The target is a DUF3227 domain-containing protein from Candidatus Bathyarchaeota archaeon.

Target sequence, possibly a single domain: MLMNENWRSVKEEKMHRLNRLLLKAIHESLDFGEVIIRFIELNSSIRKDEIVYNPGAFAREMEKIFGVSSAIMLEAIVKRLYTNLGIKIENKKRSFQEYIIEAAKSIV

Starting antibody Fv, with heavy (H:) and light (L:) chains each numbered sequentially: VH: EVQLVESGGGLVQPGGSLRLSCATSGYTFNNNAIHWMRQAPGKGLEWVAGILVRIDFPSHNQRFMDRFTISVDKSTSTAYMQMNSLRAEDTAVYYCARQSILYSSSSDYVTDVWGQGTLVTVSS VL: DIQMTQSPSSLSASVGDRVTITCRASQDIEFSINWYQQKPGKAPKLLIYYADNLQSGVPSRFSGSGSGTDYTLTISSLQPEDFATYYCQQKLHETLTFGQGTKVEIK

A model of the two together, with the target as the first chain:
């Protein structure tokens, strides 16, 4: 029981850290990143401190704003996140959500 | 080739108005931000206003927002700044600048392009 | 409004010198700072974005560092083309503020 609660607390801390690193990667990849995130918060249920829990929804909101250009923006964010984590990008044909899920598995 | 050309500057009396234009070409206008900066003679840079074009989201320096307004015309790829109630201290070179939303990771992509500037002189 | 206090306002240096320019913000700006170079009669040029990221095409002798309210631009070995005025610019919350500039002169 106590080990499960500690394990859950550690898992939550790892996801919060991943989300901060994702926000950092967004700001390193996109000018006006804060405005874009705020616009998404105002027009969806997405919260900036919880993007890693529903990365697919974030990607869909980016596509609504930027259309086909969102793909290269999301790719740049993933590349920056992975570089900052020291993780290699293994395959070229994954969704943004899949990349974030894989990054979450790699966090110790 | 990315180009920004400012126009609309000139000599104006205190209390007067001017509209600055920033004609842009050589890039996808809607996927970028446009800013207006100014530089008084012998002085430093000052940000006046910016706009994230895709979502028509303006941001203004609070010092000027009652007098200066940024806007865009997507159909002509042109940004504007309406300047009202001009004062002598507004005398400056006004620059428009395009900033790509996506920062460049290679030398093939230019993220920060400024125009040559247009001079506004406010004097009686 | 977030104030950016840049120091020094000017400095004289020789080719090969290490140059350090600092900016202090009136509040935590969360790494939301850019550095620009401006030569006389020219529009500014972006050097460093988001505190420590080198803009593509900018020589590696330029670097940025800092956190919170205190940020630094460093030129590790000054070159003849680096004599210019340098500005920091904060970008937190869609409001942009430049420092007053640092003129780097040959001596």
């Amino acid at each position: 029981m106590l080990m499960n609660e500690n394990w859950r607390s550690v898992k939550e801390e790892k996801m919060h850290r991943l989300n901060r690193l994702l926000l950092k990667a967004i700001h390193e990849s996109l000018d006006f990143g804060e405005v874009i995130i705020r616009f998404i918060e105002l027009n969806s249920s997405i919260r900036k401190d919880e993007i890693v829990y529903n990365p697919g929804a974030f990607a869909r909101e980016m596509e609504k704003i930027f259309g086909v250009s969102s793909a290269i923006m999301l790719e740049a964010i993933v590349k920056r996140l992975y570089t900052n984590l020291g993780i290699k990008i293994e395959n070229k044909k994954r969704s943004f959500q899949e990349y974030i899920i894989e990054a979450a598995k790699s966090i110790v | 080739e990315v180009q920004l050309v400012e126009s609309g500057g000139g000599l104006v009396q205190p209390g007067g108005s001017l509209r600055l234009s920033c004609a842009t070409s050589g890039y996808t206008f809607n996927n970028n931000a446009i800013h207006w900066m100014r530089q008084a003679p012998g002085k430093g840079l000052e940000w006046v206003a910016g706009i994230l074009v895709r979502i028509d989201f303006p941001s203004h320096n609070q010092r000027f927002m009652d007098r200066f307004t940024i806007s865009v015309d997507k159909s002509t790829s042109t940004a504007y700044m309406q300047m009202n109630s001009l004062r002598a201290e507004d005398t400056a070179v006004y620059y428009c600048a395009r900033q790509s939303i996506l920062y460049s990771s290679s030398s093939d992509y230019v993220t920060d392009v400024w125009g040559q500037g247009t001079l506004v002189t406010v004097s009686s | 409004d977030i104030q950016m206090t840049q120091s020094p306002s000017s400095l004289s240096a020789s080719v090969g010198d290490r140059v350090t320019i600092t900016c202090r913000a009136s509040q935590d700006i969360e790494f939301s700072i850019n550095w620009y170079q401006q030569k006389p009669g020219k529009a500014p040029k972006l050097l460093i974005y988001y505190a420590d990221n080198l803009q593509s095409g900018v020589p590696s002798r330029f670097s940025g560092s800092g956190s919170g309210t205190d940020y630094t631009l460093t030129i590790s070995s000054l070159q003849p083309e680096d004599f210019a005025t340098y500005y920091c610019q904060q970008k937190l919350h869609e409001t942009l503020t430049f420092g007053q500039g640092t003129k780097v002169e040959i001596k």

All structures and binding changes here are computed predictions, not measurements.

## Design 1: H:103 and L:50

Serine in place of H:Tyr103, together with leucine in place of L:Tyr50, gives a predicted loss against the starting design, which remains the incumbent. H:Tyr103, in CDR-H3, lies along target residues Glu28 to Asp31, hydrogen bonding to Asp31 and, backbone to backbone, to Ser29. L:Tyr50, in CDR-L2, rests against the target's His27 and Glu28. The variant cannot be placed reliably. Removing both rings may strip too much from this patch, but their effects cannot be separated here.

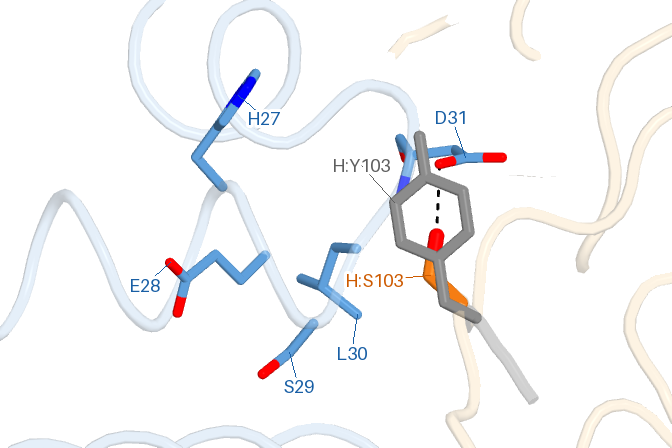
Serine in place of H:Tyr103 beside target residues His27 to Asp31, with the old side chain gray, the new one orange and the target's residues blue. Only one of the repeated predictions is pictured each time, with dashes for its possible hydrogen bonds; the text follows the consensus of the predictions, so the two can differ.

## Design 2: L:94

With arginine in place of L:Glu94 in CDR-L3, computed binding goes down. The glutamate sits against the target's Val35, which the arginine only grazes. Neighboring L:His93 also loses its packing and a hydrogen bond with the target's Glu34. The target's Arg38 is nearby, so a positive charge may be unwelcome here.

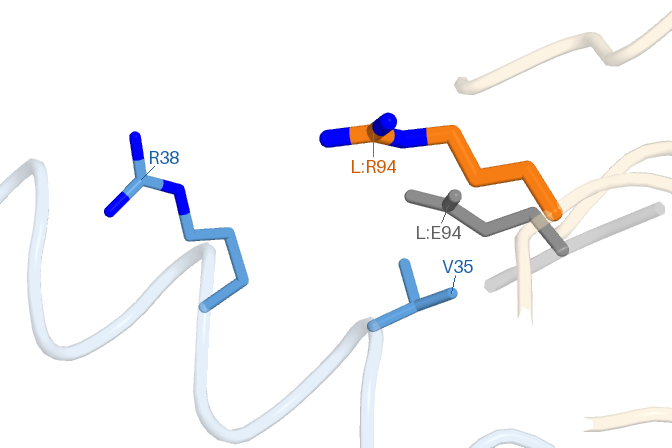
Arginine in place of L:Glu94, with the target's Val35 and Arg38.

## Design 3: H:31 and H:55

Valine in place of H:Asn31 and tyrosine in place of H:Ile55 together bring a predicted loss. In the incumbent, the CDR-H1 asparagine hydrogen bonds to the target's Ser69, and the CDR-H2 isoleucine leans on the target's Phe39. No dependable pose emerges for the variant. Valine's side chain cannot hydrogen bond and tyrosine may be too bulky, so either could be responsible.

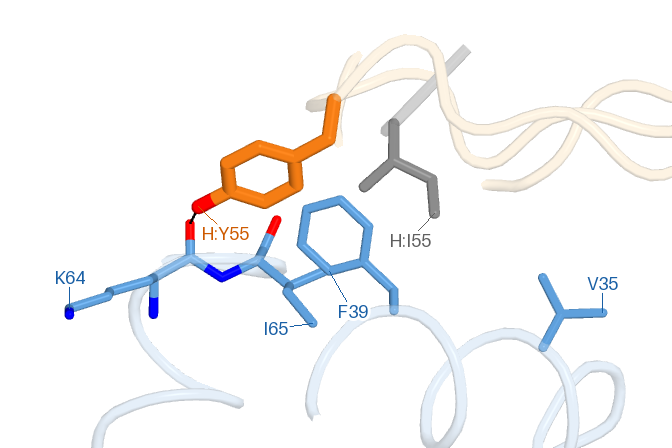
Tyrosine in place of H:Ile55, with the target's Val35, Phe39, Lys64 and Ile65.

## Design 4: H:101

Valine in place of H:Ile101 leaves computed binding about level, and the isoleucine stays. Both residues fit against the target's Leu30, Phe66 and Met73 and keep a backbone hydrogen bond with its Asp31. Adjacent H:Leu102 now reaches Met73 too. This hydrophobic patch seems to tolerate a slightly shorter branched side chain.

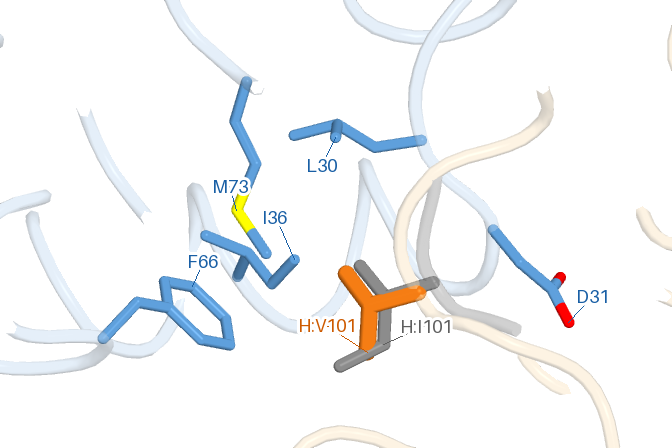
Valine in place of H:Ile101, among the target's Leu30, Asp31, Ile36, Phe66 and Met73.

## Design 5: H:99 and L:53

A large predicted loss follows from glutamate in place of H:Gln99 with isoleucine in place of L:Asn53. Both original residues make only glancing contact, the glutamine with the target's Asp31 and the asparagine with its Glu28 and Arg80. The variant's pose is uncertain, so contacts cannot explain the drop. An acid beside Asp31 and a nonpolar group beside charged residues are both plausible causes.

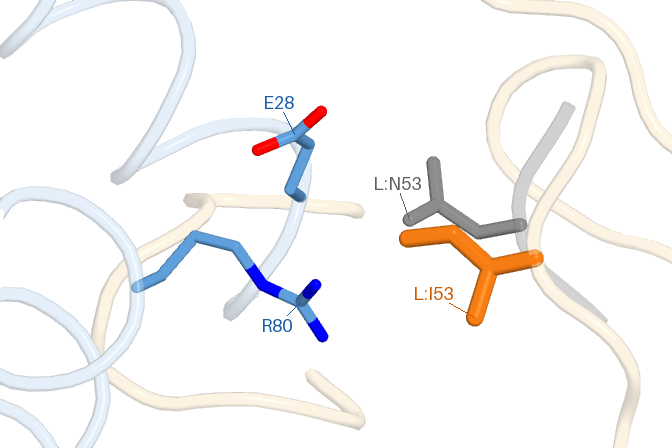
Isoleucine in place of L:Asn53, laid onto the incumbent's pose, with the target's Glu28 and Arg80.

## Design 6: H:103 and L:93

Computed binding falls with histidine in place of H:Tyr103 and tryptophan in place of L:His93. The new histidine keeps most of the tyrosine's contacts, trading packing on the target's Glu28 for a hydrogen bond to its backbone, and H:Gln99 gains a bond to the target's Asp31. The tryptophan, however, gives up the hydrogen bonds and packing that L:His93 has with the target's Glu34, and L:Glu94 comes off the target's Val35. This suggests the cost lies in CDR-L3, though neither change is tested alone.

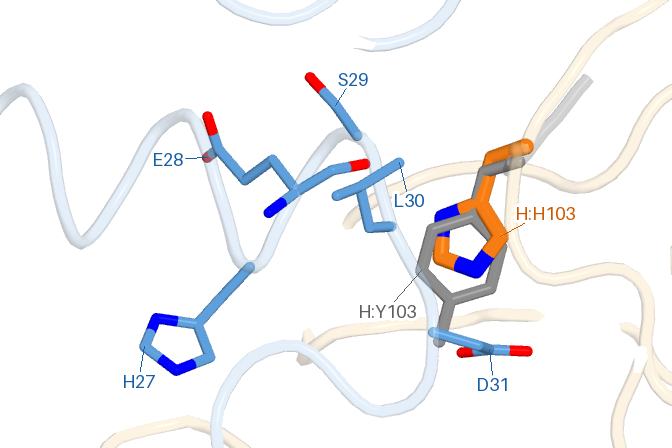
Histidine in place of H:Tyr103, beside target residues His27 to Asp31.

## Design 7: H:100

Aspartate in place of H:Ser100 makes no appreciable difference to predicted binding and is not kept. Either residue only brushes the target's Asp31. This CDR-H3 side chain is probably too far from the target for the added charge to matter.

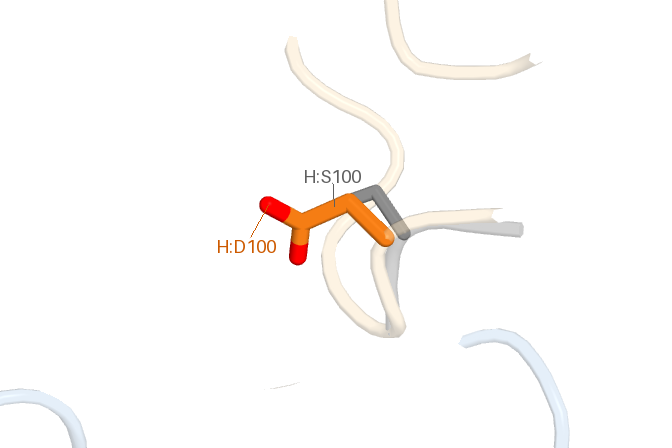
Aspartate in place of H:Ser100, with no target residue close enough to be drawn.

## Design 8: H:31

With aspartate in place of H:Asn31, computed binding holds steady, so the starting design is still the incumbent. Aspartate has nearly the same shape as asparagine and preserves the hydrogen bond to the target's Ser69. That bond may matter more here than charge.

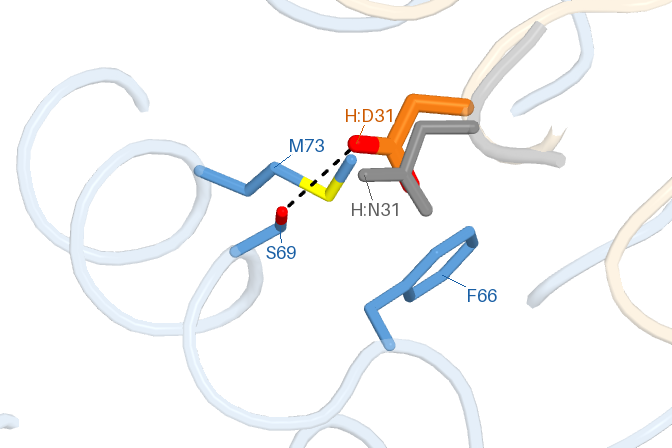
Aspartate in place of H:Asn31, with the target's Phe66, Ser69 and Met73.

## Design 9: H:103

Arginine in place of H:Tyr103 produces a large predicted gain and becomes the incumbent. Like tyrosine, it runs along target residues Glu28 to Asp31 and keeps the backbone bond with Ser29. The hydrogen bond to Asp31 becomes a salt bridge, and new hydrogen bonds reach the backbone of the target's His27 and Leu30. Arginine probably suits this acidic stretch, where a helix gives way to a loop, because it combines reach, positive charge and hydrogen bond donors. Serine, histidine and tyrosine do not offer that combination.

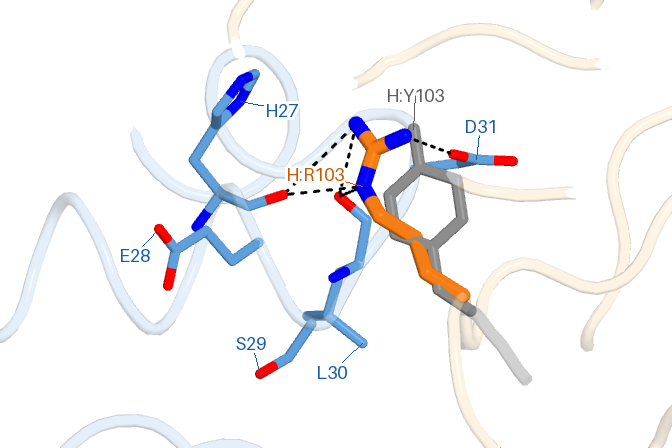
Arginine in place of H:Tyr103, alongside target residues His27 to Asp31.

## Design 10: H:101 and L:30

Adding valine in place of H:Ile101 and arginine in place of L:Glu30 to the new incumbent sends computed binding down. The valine retains its contacts with the target's Leu30 and Asp31 but touches Met73 instead of Phe66. In CDR-L1, where the glutamate skims the target's His27, the arginine forms a salt bridge with its Glu34. H:Gln99 also gains contact with the target's Asp31. These contacts do not readily explain the loss. Valine is neutral in design 4, which casts suspicion on the arginine, but the background differs.

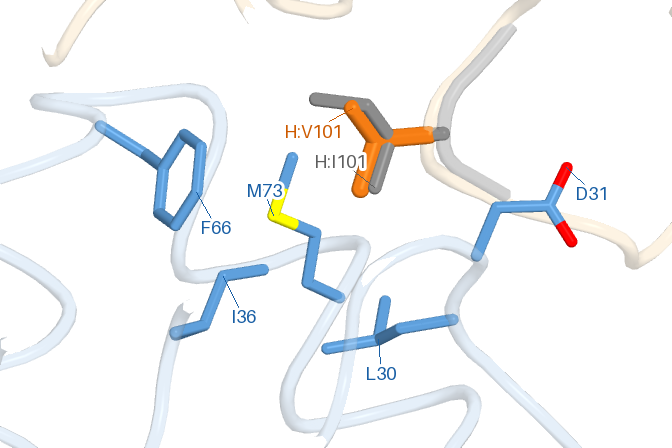
Valine in place of H:Ile101, with the target's Leu30, Asp31, Ile36, Phe66 and Met73.

## Design 11: H:55 and L:91

Valine in place of H:Ile55, paired with arginine in place of L:Lys91, raises computed binding sharply, and both join H:Arg103 in the incumbent. The valine keeps the isoleucine's contacts with the target's Phe39 and Ile65. The CDR-L3 arginine preserves the lysine's salt bridge to the target's Asp31 and now packs against it as well.

Elsewhere, H:Leu52 gains contact with the target's Val35 and Ile65, and H:Asn31 with its Ser69. Some contacts go: H:Arg103 leaves the target's Glu28, L:Glu94 leaves its Phe32, and L:His93 loses a hydrogen bond to its Glu34. The smaller valine may let CDR-H2 settle closer, and arginine's flat, charged end may cover Asp31 better, but the credit belongs to the pair.

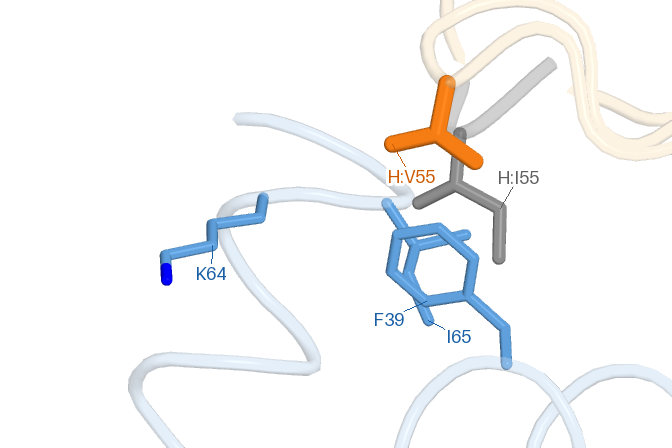
Valine in place of H:Ile55, with the old binder laid onto the new pose, near the target's Phe39, Lys64 and Ile65.

## Design 12: H:52 and H:57

Arginine in place of H:Leu52 plus methionine in place of H:Phe57 results in a large predicted loss. In the incumbent's CDR-H2, the leucine nestles among the target's Phe32, Val35, Ile36, Ile65 and Phe66, while the phenylalanine covers its Val35, Arg38, Phe39 and Leu42. The variant yields no trustworthy pose. Burying a charge in such nonpolar surroundings is probably costly, and losing the ring may contribute.

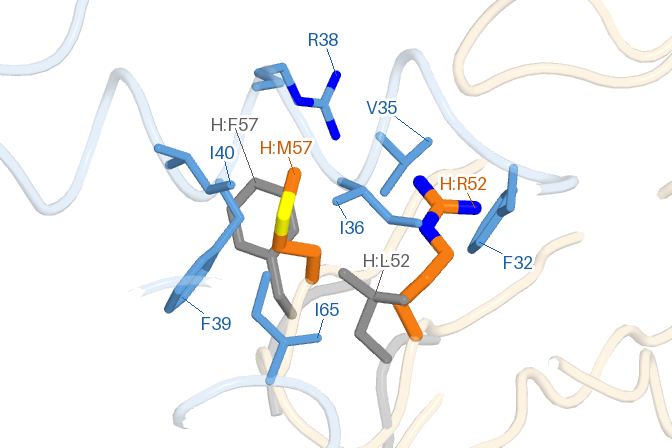
Arginine in place of H:Leu52 and methionine in place of H:Phe57, laid onto the incumbent's pose, with the target's Phe32, Val35, Ile36, Arg38, Phe39, Ile40 and Ile65.

## Design 13: H:57 and L:91

Computed binding drops steeply with leucine in place of H:Phe57 and phenylalanine in place of L:Arg91. The complex cannot be modelled with confidence. Leucine offers less surface than the ring to the target helix spanning Val35 to Leu42, and phenylalanine cannot form a salt bridge with the target's Asp31. Both replacements of H:Phe57 come with a second change, so the need for its ring remains an inference.

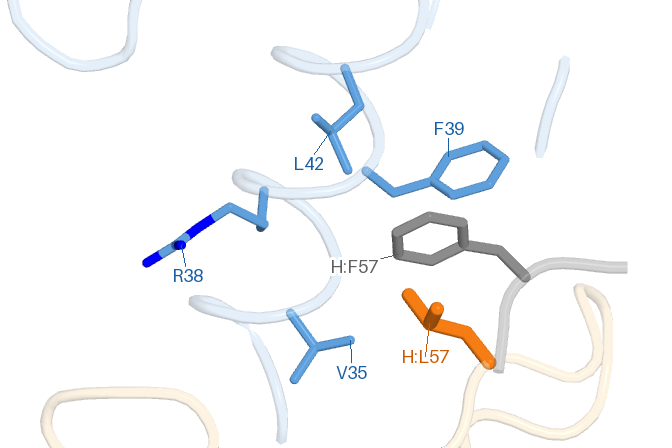
Leucine in place of H:Phe57, with the target's Val35, Arg38, Phe39 and Leu42.

## Design 14: H:54

Glycine in place of H:Arg54 registers a predicted loss. The arginine lies across the target's Ile65, Phe66 and Gly67, whereas glycine scarcely reaches Ile65. H:Asn31 also loses its packing and hydrogen bond with Phe66, and H:Leu52 parts from Ile65. The long side chain appears both to cover this helix end and to steady neighboring binder residues, and glycine may loosen CDR-H2 as well.

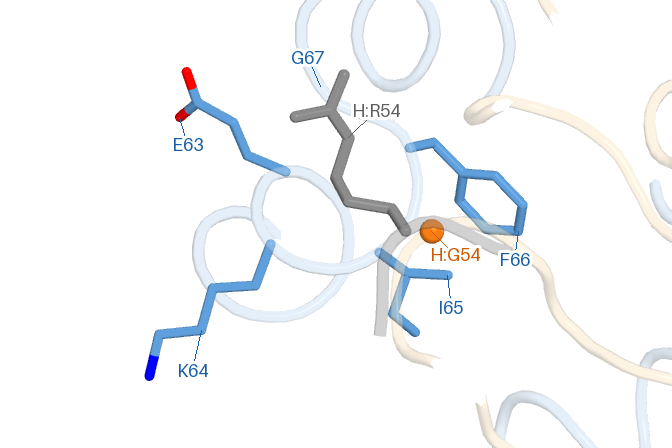
Glycine in place of H:Arg54, beside target residues Glu63 to Gly67.

## Design 15: L:50

Leucine in place of L:Tyr50 leaves predicted binding essentially unchanged, and the tyrosine stays. Its packing on the target's Glu28 dwindles to a light touch, and L:Glu94 comes near the like-charged Glu34 of the target. The ring seems dispensable here. That points to the serine at H:103 as the likelier problem in design 1, although the incumbent has since changed.

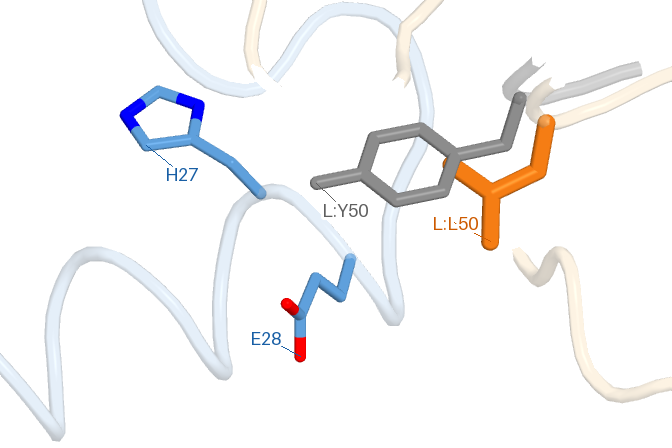
Leucine in place of L:Tyr50, with the target's His27 and Glu28.

## The resulting design

The best design overall is design 11, a large predicted gain over the start with a confidently modelled interface. It carries arginine in place of H:Tyr103, valine in place of H:Ile55 and arginine in place of L:Lys91.

Final sequence: VH: EVQLVESGGGLVQPGGSLRLSCATSGYTFNNNAIHWMRQAPGKGLEWVAGILVRVDFPSHNQRFMDRFTISVDKSTSTAYMQMNSLRAEDTAVYYCARQSILRSSSSDYVTDVWGQGTLVTVSS VL: DIQMTQSPSSLSASVGDRVTITCRASQDIEFSINWYQQKPGKAPKLLIYYADNLQSGVPSRFSGSGSGTDYTLTISSLQPEDFATYYCQQRLHETLTFGQGTKVEIK

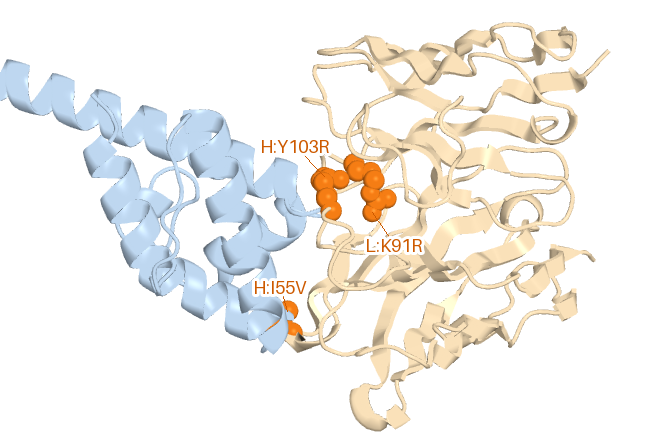
The whole final complex, with the target pale blue, the binder pale orange and the side chains that differ from the start as orange spheres.

## What this target wants

The predictions favor positive charge around the target's Asp31. Arginine at H:103, which also bonds to the nearby target backbone, is the clearest single improvement, and arginine at L:91 supplies another salt bridge.

On the adjoining hydrophobic face, they favor leucine at H:52, a compact branched residue at H:55, probably an aromatic ring at H:57, and isoleucine at H:101, where valine is tolerated alone. The target's Phe32 is surrounded by H:Ala33, H:His35, H:Leu52, H:Ile101 and L:Leu96.

At the edges, they favor a long side chain at H:54, a small hydrogen bonding residue at H:31, and glutamate at L:94, which forms a salt bridge with the target's Arg38 in the final model. H:100 and L:50 each accept the one substitution tried.

The predictions argue against glycine at H:54 and arginine at L:94. Evidence from paired changes also cautions against charge at H:52, an acid at H:99, serine at H:103, and bulky aromatics at H:55, L:91 or L:93. A new salt bridge, as at L:30, does not by itself ensure a predicted gain.